The target is the Peptidase M15A C-terminal domain-containing protein from unclassified Microviridae.

Target sequence: MEKYNHIKYFKPYEFLYSQTAKVRGIDNCPTDWLIYSNLFYLAYMLDHLRNVYGRPLAITSGYRCPILNKAIGGVRNSRHLYGLAVDIRCLHNTDYEKIYQIIGKYARFIKYYSDKHYIHVDFTREMLVSFYHYNIPAYEK

Starting minibinder: MSEAEELADFFKDFLEEALGKDASEITEEEVNKFVSGLPGLESSLRSEIHREILELLKEEKEEEEEE

Computed backbone of the complex, before any changes:
């Protein structure tokens, strides 16, 4: 019997996986229900991106616990700490342009780091929840 | 499907990862301990998610027994 799951392309563990955490023995697990819920809405947004983009997307960084964020050299108030940001592998600018056209209007901040081959995108919780309920672009804040 | 049901299904997968167990092997006590140990969210939504997780695990056990 199939479960009712609207998120088809991303398993929850993809947002917690980190090679750095594995190598260093860091338990990268959220300790707050709010973060878990943020990850759900983030996954819902990424599923939309994957469906429209039509090609696989690799998450290189999702949730980061404080110890992991420090180990990676992330900024102190990174949205990765709250399950509101994701880094997506992106080798080519033309692929970034396609991804930007799909999700740029829903994002708080999006940037392509071409020298490191990833896109950073982040949101507020309000933006993600609004997309889940209404499928509307984030309002400018 | 309700927002609580969708959240519960998503959390079930996190719970499996956190415990290193398949859903059919997770006990109600383990769910209660995990859910009660985390702050956040409104209490009514947490209660709904908690209930839905237990229902999903019950369904998984029933499906396994039928096979």
């Amino acid at each position: 019997m199939e479960k009712y799951n609207h998120i088809k392309y991303f398993k929850p563990y993809e947002f917690l996986y980190s090679q750095t955490a594995k190598v260093r023995g860091i338990d990268n697990c959220p300790t707050d229900w709010l973060i878990y819920s943020n990850l759900f809405y983030l996954a819902y947004m990424l599923d939309h991106l994957r469906n429209v983009y039509g090609r696989p997307l690799a998450i290189t960084s999702g949730y980061r616990c404080p110890i992991l964020n420090k180990a990676i050299g992330g900024v102190r108030n990174s949205r990765h700490l709250y399950g509101l940001a994701v880094d997506i592998r992106c080798l080519h600018n033309t692929d970034y342009e396609k991804i930007y056209q799909i999700i740029g209007k829903y994002a708080r901040f999006i940037k392509y780091y071409s020298d490191k081959h990833y896109i950073h995108v982040d949101f507020t919780r309000e933006m993600l929840v609004s997309f889940y309920h209404y499928n509307i672009p984030a309002y400018e804040k | 499907m309700s927002e609580a049901e969708e959240l519960a299904d998503f959390f079930k997968d996190f719970l499996e990862e956190a415990l290193g167990k398949d859903a059919s092997e997770i006990t109600e006590e383990e769910v209660n301990k995990f859910v009660s140990g985390l702050p956040g969210l409104e209490s009514s939504l947490r209660s709904e998610i908690h209930r839905e997780i237990l229902e999903l695990l019950k369904e998984e056990k029933e499906e396994e027994e039928e096979e």

All structures and binding effects described here came from computer predictions, not from measurements.

## Trial 1

Mutating binder Phe10 to Ile was predicted to be very harmful. In the first helix, Phe10 had rested against target Ile7, Pro12, Leu39, Phe40 and Ala43, and with Ile no reliable complex emerged. The shorter, branched side chain probably could not fill this hydrophobic patch.

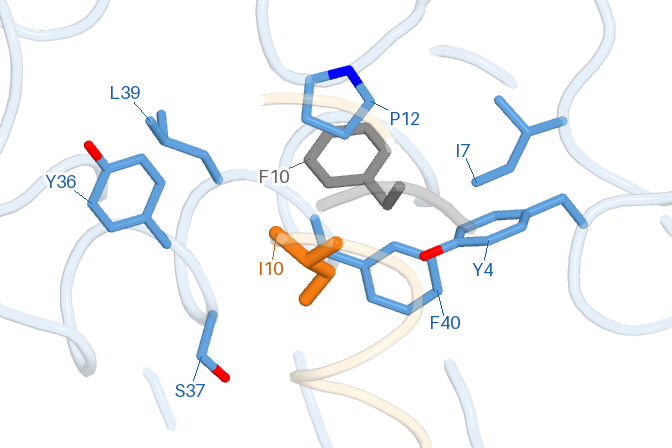
Binder Phe10 to Ile near target Ile7, Pro12, Leu39 and Phe40, with the old side chain gray, the new one orange and target residues blue. The close-ups each come from a single predicted structure, whose polar contacts are dashed; a bond that most other predictions lack is treated as absent in the text.

## Trial 2

With binder Glu17 changed to Tyr, computed binding went up. This first-helix position kept its contact with target Tyr13 and added Leu16, nonpolar surfaces that plausibly suited a ring better than a carboxylate. Binder Asp13 also gained a salt bridge to target Lys11. The variant became the current lead.

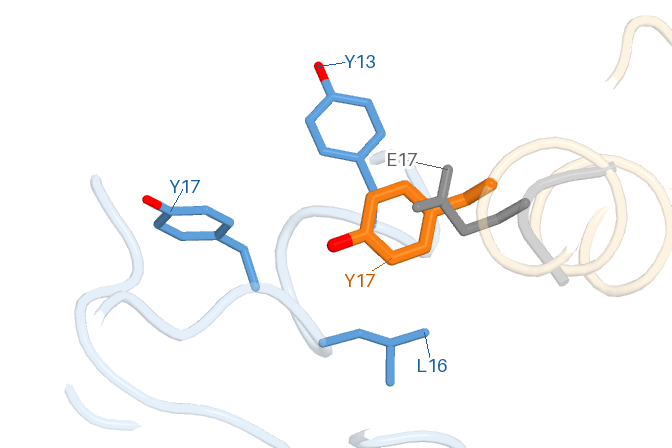
Binder Glu17 to Tyr beside target Tyr13, Leu16 and Tyr17.

## Trial 3

Binder Leu7 to Phe, Val35 to Pro and Arg46 to Gly together ranked worse than the current lead. Phe7 added target Trp33 and Tyr36 to its contacts, but Pro35 only grazed the target and Gly46 lost the arginine's contact with Trp33. The backbone hydrogen bond from binder Pro39 to target Trp33 also disappeared. Proline and glycine may have unsettled the second and third helices, though neither was tested alone.

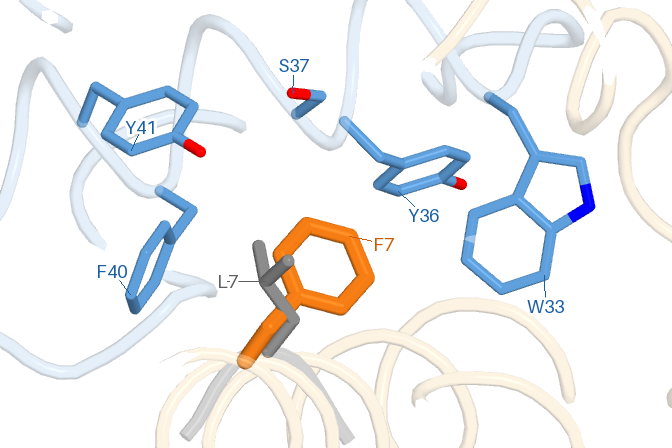
Binder Leu7 to Phe near target Trp33, Tyr36, Ser37 and Phe40.

## Trial 4

Combining binder Phe11 to Trp, Leu41 to Ser and Ile49 to Arg was predicted to be strongly deleterious. All three original residues had touched target Trp33, and the variant could not be placed with confidence. Extra bulk at one position and polarity at two may have disrupted the nonpolar shell around that ring.

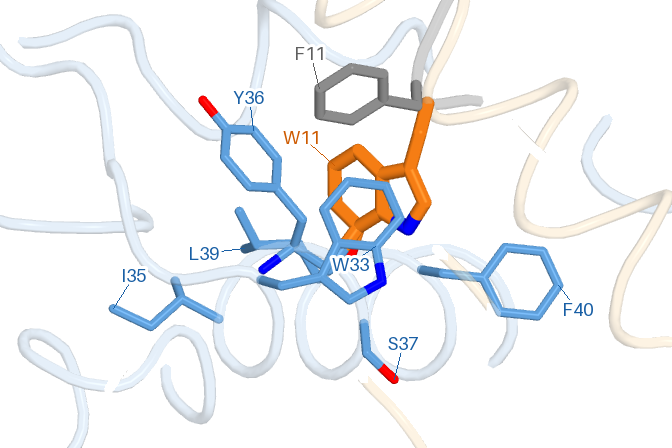
Binder Phe11 to Trp near target Trp33, Tyr36 and Phe40.

## Trial 5

The variant carrying binder Glu3 to Val and Phe14 to Trp scored far below the current lead. Glu3 had hydrogen-bonded to target Tyr41, while Phe14 had lain against target Pro12, Leu16, Cys29 and Pro30. No dependable binding arrangement was found. Either the lost hydrogen bond or crowding by the larger ring could have been responsible.

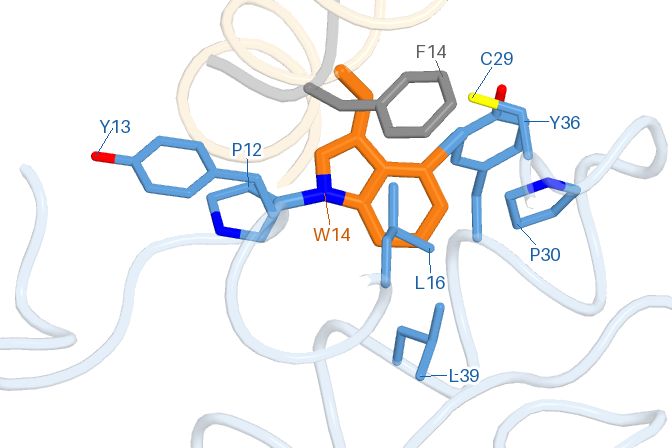
Binder Phe14 to Trp near target Pro12, Leu16, Cys29 and Pro30.

## Trial 6

When binder Glu6 became Gln and Phe10 became Met, computed binding went down. Gln6 kept the hydrogen bond to target Tyr132 but lost the one to the target His6 backbone. Met10 still reached target Leu39, Phe40 and Ala43, but not Ile7 or Pro12. This suggested poorer coverage of the patch without a ring, although the two effects were not separated.

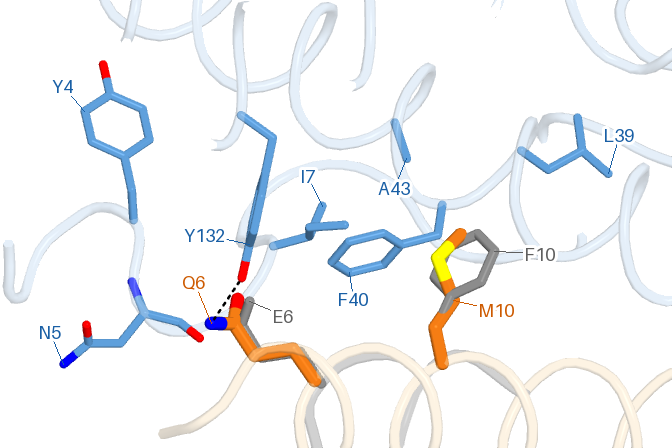
Binder Glu6 to Gln and Phe10 to Met near target Ile7, Leu39, Phe40 and Tyr132.

## Trial 7

Binder Glu3 to Lys ranked far worse. The glutamate had hydrogen-bonded to target Tyr41 and leaned against Tyr132, whereas the lysine variant gave no credible complex. Neither Lys nor the earlier Val can accept a side-chain hydrogen bond, so this site probably needed an acceptor.

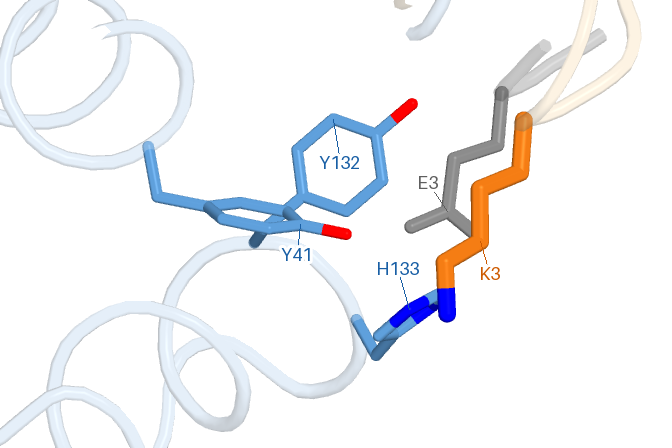
Binder Glu3 to Lys near target Tyr41, Tyr132 and His133.

## Trial 8

Changing binder Leu41 to Trp was predicted to be harmful. This loop residue stayed against target Trp33 and added Ser37, but binder Leu7 lost Ser37 and binder Phe14 lost target Cys29. The large ring may have displaced existing contacts instead of filling empty space.

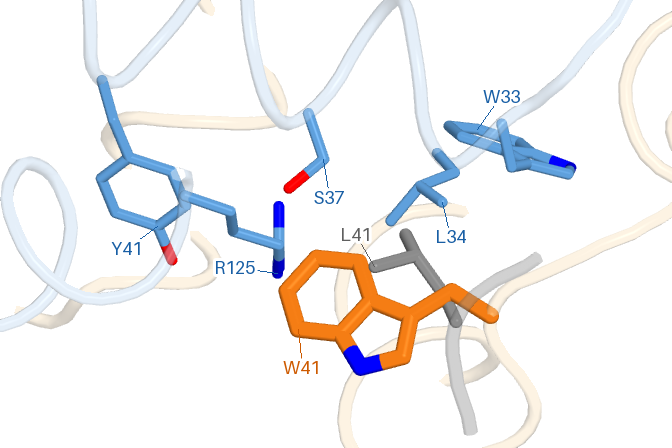
Binder Leu41 to Trp near target Trp33, Leu34 and Ser37.

## Trial 9

Binder Leu7 to Gln, Phe11 to Leu and Phe14 to Ile jointly scored far above the current lead and replaced it. Gln7 kept target Phe40 and traded Ser37 for Trp33. Leu11 retained target Trp33 and Tyr36, while Ile14 kept Pro12 and Leu16 and exchanged Cys29 and Pro30 for Tyr36.

Elsewhere, binder Glu3 gained a hydrogen bond to target His133, binder Leu45 reached target Trp33, and the salt bridge from binder Asp13 was lost. Smaller side chains may have let the first helix settle better against the target's rings, but no single mutation could be credited.

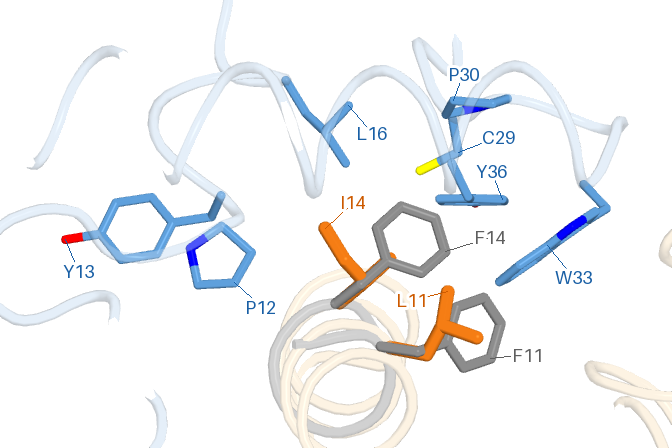
Binder Phe11 to Leu and Phe14 to Ile near target Pro12, Leu16, Trp33 and Tyr36.

## Trial 10

After binder Phe10 to His, Phe34 to Asn and Leu41 to Lys, computed binding went down sharply. The original residues had covered the target's Leu39 and Phe40 patch, Tyr36 and Trp33, respectively. The variant's position was too uncertain to read contacts from. Making three hydrophobic contact residues polar was a likely cause.

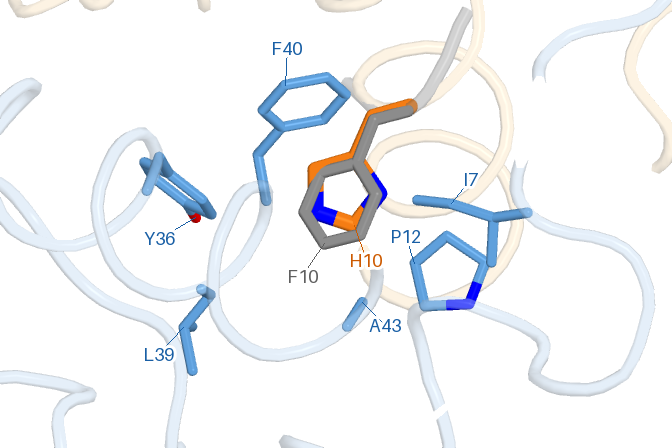
Binder Phe10 to His, with the variant overlaid on the earlier design's pose, near target Pro12, Leu39, Phe40 and Ala43.

## Trial 11

Binder Glu6 to Leu was predicted to be beneficial and was carried forward. Leu6 remained against target Asn5, His6 and Phe40 while giving up the hydrogen bonds to His6 and Tyr132. Binder Met1 gained a backbone hydrogen bond to target Asn5. Beside these rings, a nonpolar side chain may have been worth more than polar bonds that required partly burying a charge.

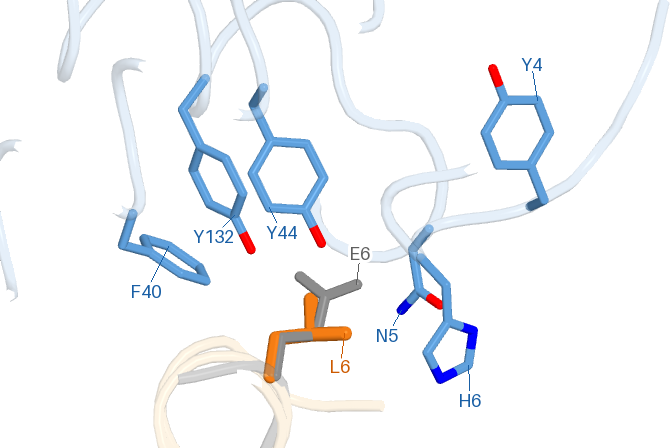
Binder Glu6 to Leu near target Asn5, His6, Phe40 and Tyr132.

## Trial 12

Binder Gln7 to Glu with Leu38 to Trp ranked far worse. Glu7 kept target Phe40 but lost Trp33. In the loop, Trp38 added target Thr31 and Asp32, while binder Phe34 and Leu45 lost target Tyr36 and Trp33, respectively. A charge among aromatic rings or excess bulk in the loop could have explained the drop.

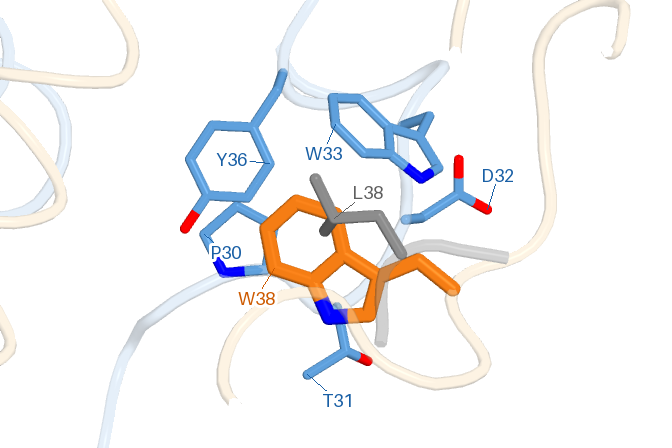
Binder Leu38 to Trp near target Thr31, Asp32, Trp33 and Tyr36.

## Trial 13

The pair of binder mutations Pro39 to Lys and Glu60 to Ala was predicted to be helpful, and the variant became the current lead. Lys39 lost the proline's contact with target Asp32, but kept the backbone hydrogen bond to Trp33 and added one to Thr31. Unlike proline, lysine has a backbone NH to donate, which may have improved the pairing of the two loops. Binder position 60, in the third helix, had no lasting target contact before or after, so its share was unclear.

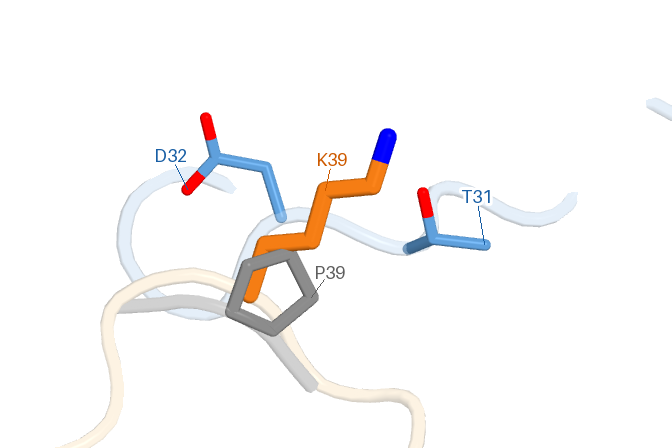
Binder Pro39 to Lys beside target Thr31 and Asp32.

## Trial 14

Binder Asp9 to Leu plus Ala18 to Lys was predicted to be neutral, and the current lead was kept. Leu9 lost the aspartate's hydrogen bond to target His6. Lys18 formed a salt bridge with target Asp27 and lay against Cys29, which alanine had only brushed. The gain and loss may have cancelled.

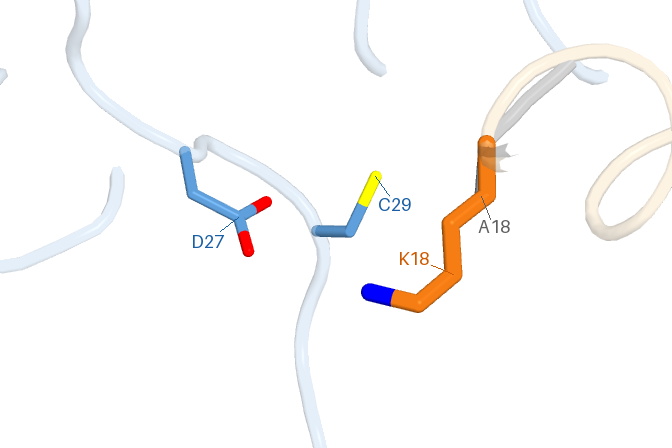
Binder Ala18 to Lys near target Asp27 and Cys29.

## Trial 15

Mutating binder Glu67 to Gln was predicted to be harmless but brought no gain, so it was not retained. Neither residue engaged the target from this C-terminal position, which probably explained why the charge mattered little.

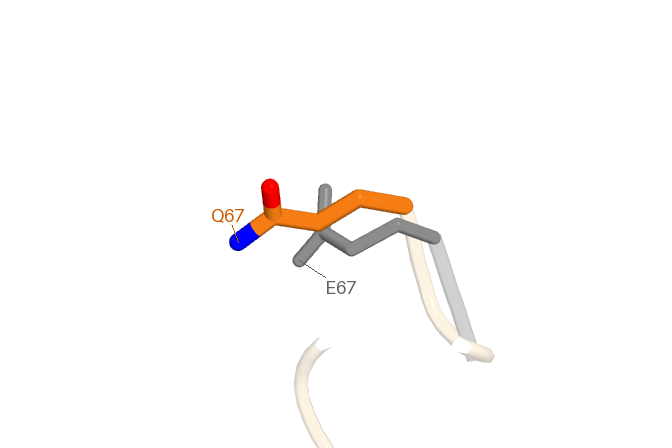
Binder Glu67 to Gln, with no target residue near enough to be drawn.

## Trial 16

Binder Leu6 to His, Gly37 to Asn and Ile49 to Tyr together scored below the current lead. The new histidine kept target Tyr4 and Phe40 but lost target His6, and Asn37, like the glycine, only skimmed target Thr31. Tyr49 gained a hydrogen bond to target Trp33, while binder Gln7 gained one to target Tyr41. However, binder Gln7 and Leu11 both lost contact with Trp33, which may have outweighed the new bonds.

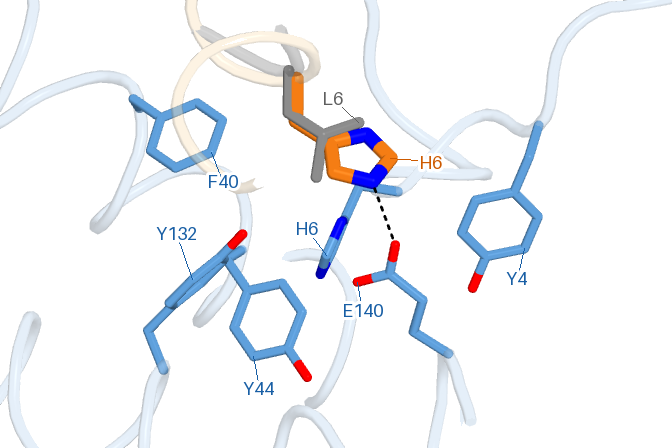
Binder Leu6 to His near target Tyr4, His6 and Phe40.

## What the predictions favored

The best design came from trial 13 and ranked far better than the start, with a confidently modelled interface. It carried Glu6 to Leu, Leu7 to Gln, Phe11 to Leu, Phe14 to Ile, Glu17 to Tyr, Pro39 to Lys and Glu60 to Ala.

Final sequence: MSEAELQADFLKDILEYALGKDASEITEEEVNKFVSGLKGLESSLRSEIHREILELLKEAKEEEEEE

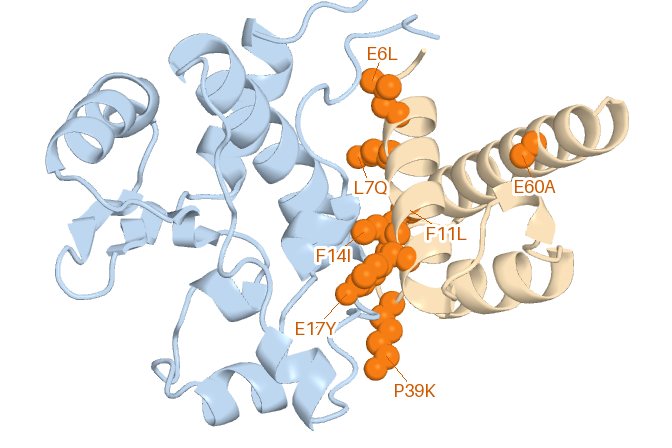
The final complex, with the target pale blue, the binder pale orange and side chains that differ from the start as orange spheres.

The binder's first helix carried most of the modelled interface. The predictions favored Phe10 on the target's Ile7, Pro12, Leu39 and Phe40 patch, and Glu3 as an acceptor for target Tyr41 and His133. They also favored nonpolar Leu6 beside target His6 and Phe40, and aromatic Tyr17 against target Tyr13 and Leu16.

Along target Trp33 and Tyr36, the preferred set was uncharged Gln7 with aliphatic Leu11 and Ile14, supported by binder Leu38, Leu41, Leu45 and Ile49. At binder position 39, the useful feature appeared to be a backbone able to pair with target Thr31 and Trp33.

The predictions argued against Ile at binder position 10, Lys at 3 and Trp at 41. Less certainly, because the mutations came in groups, they disfavored Trp at binder positions 11, 14 and 38, polar replacements at 10, 41 and 49, and Pro or Gly introduced into the helices.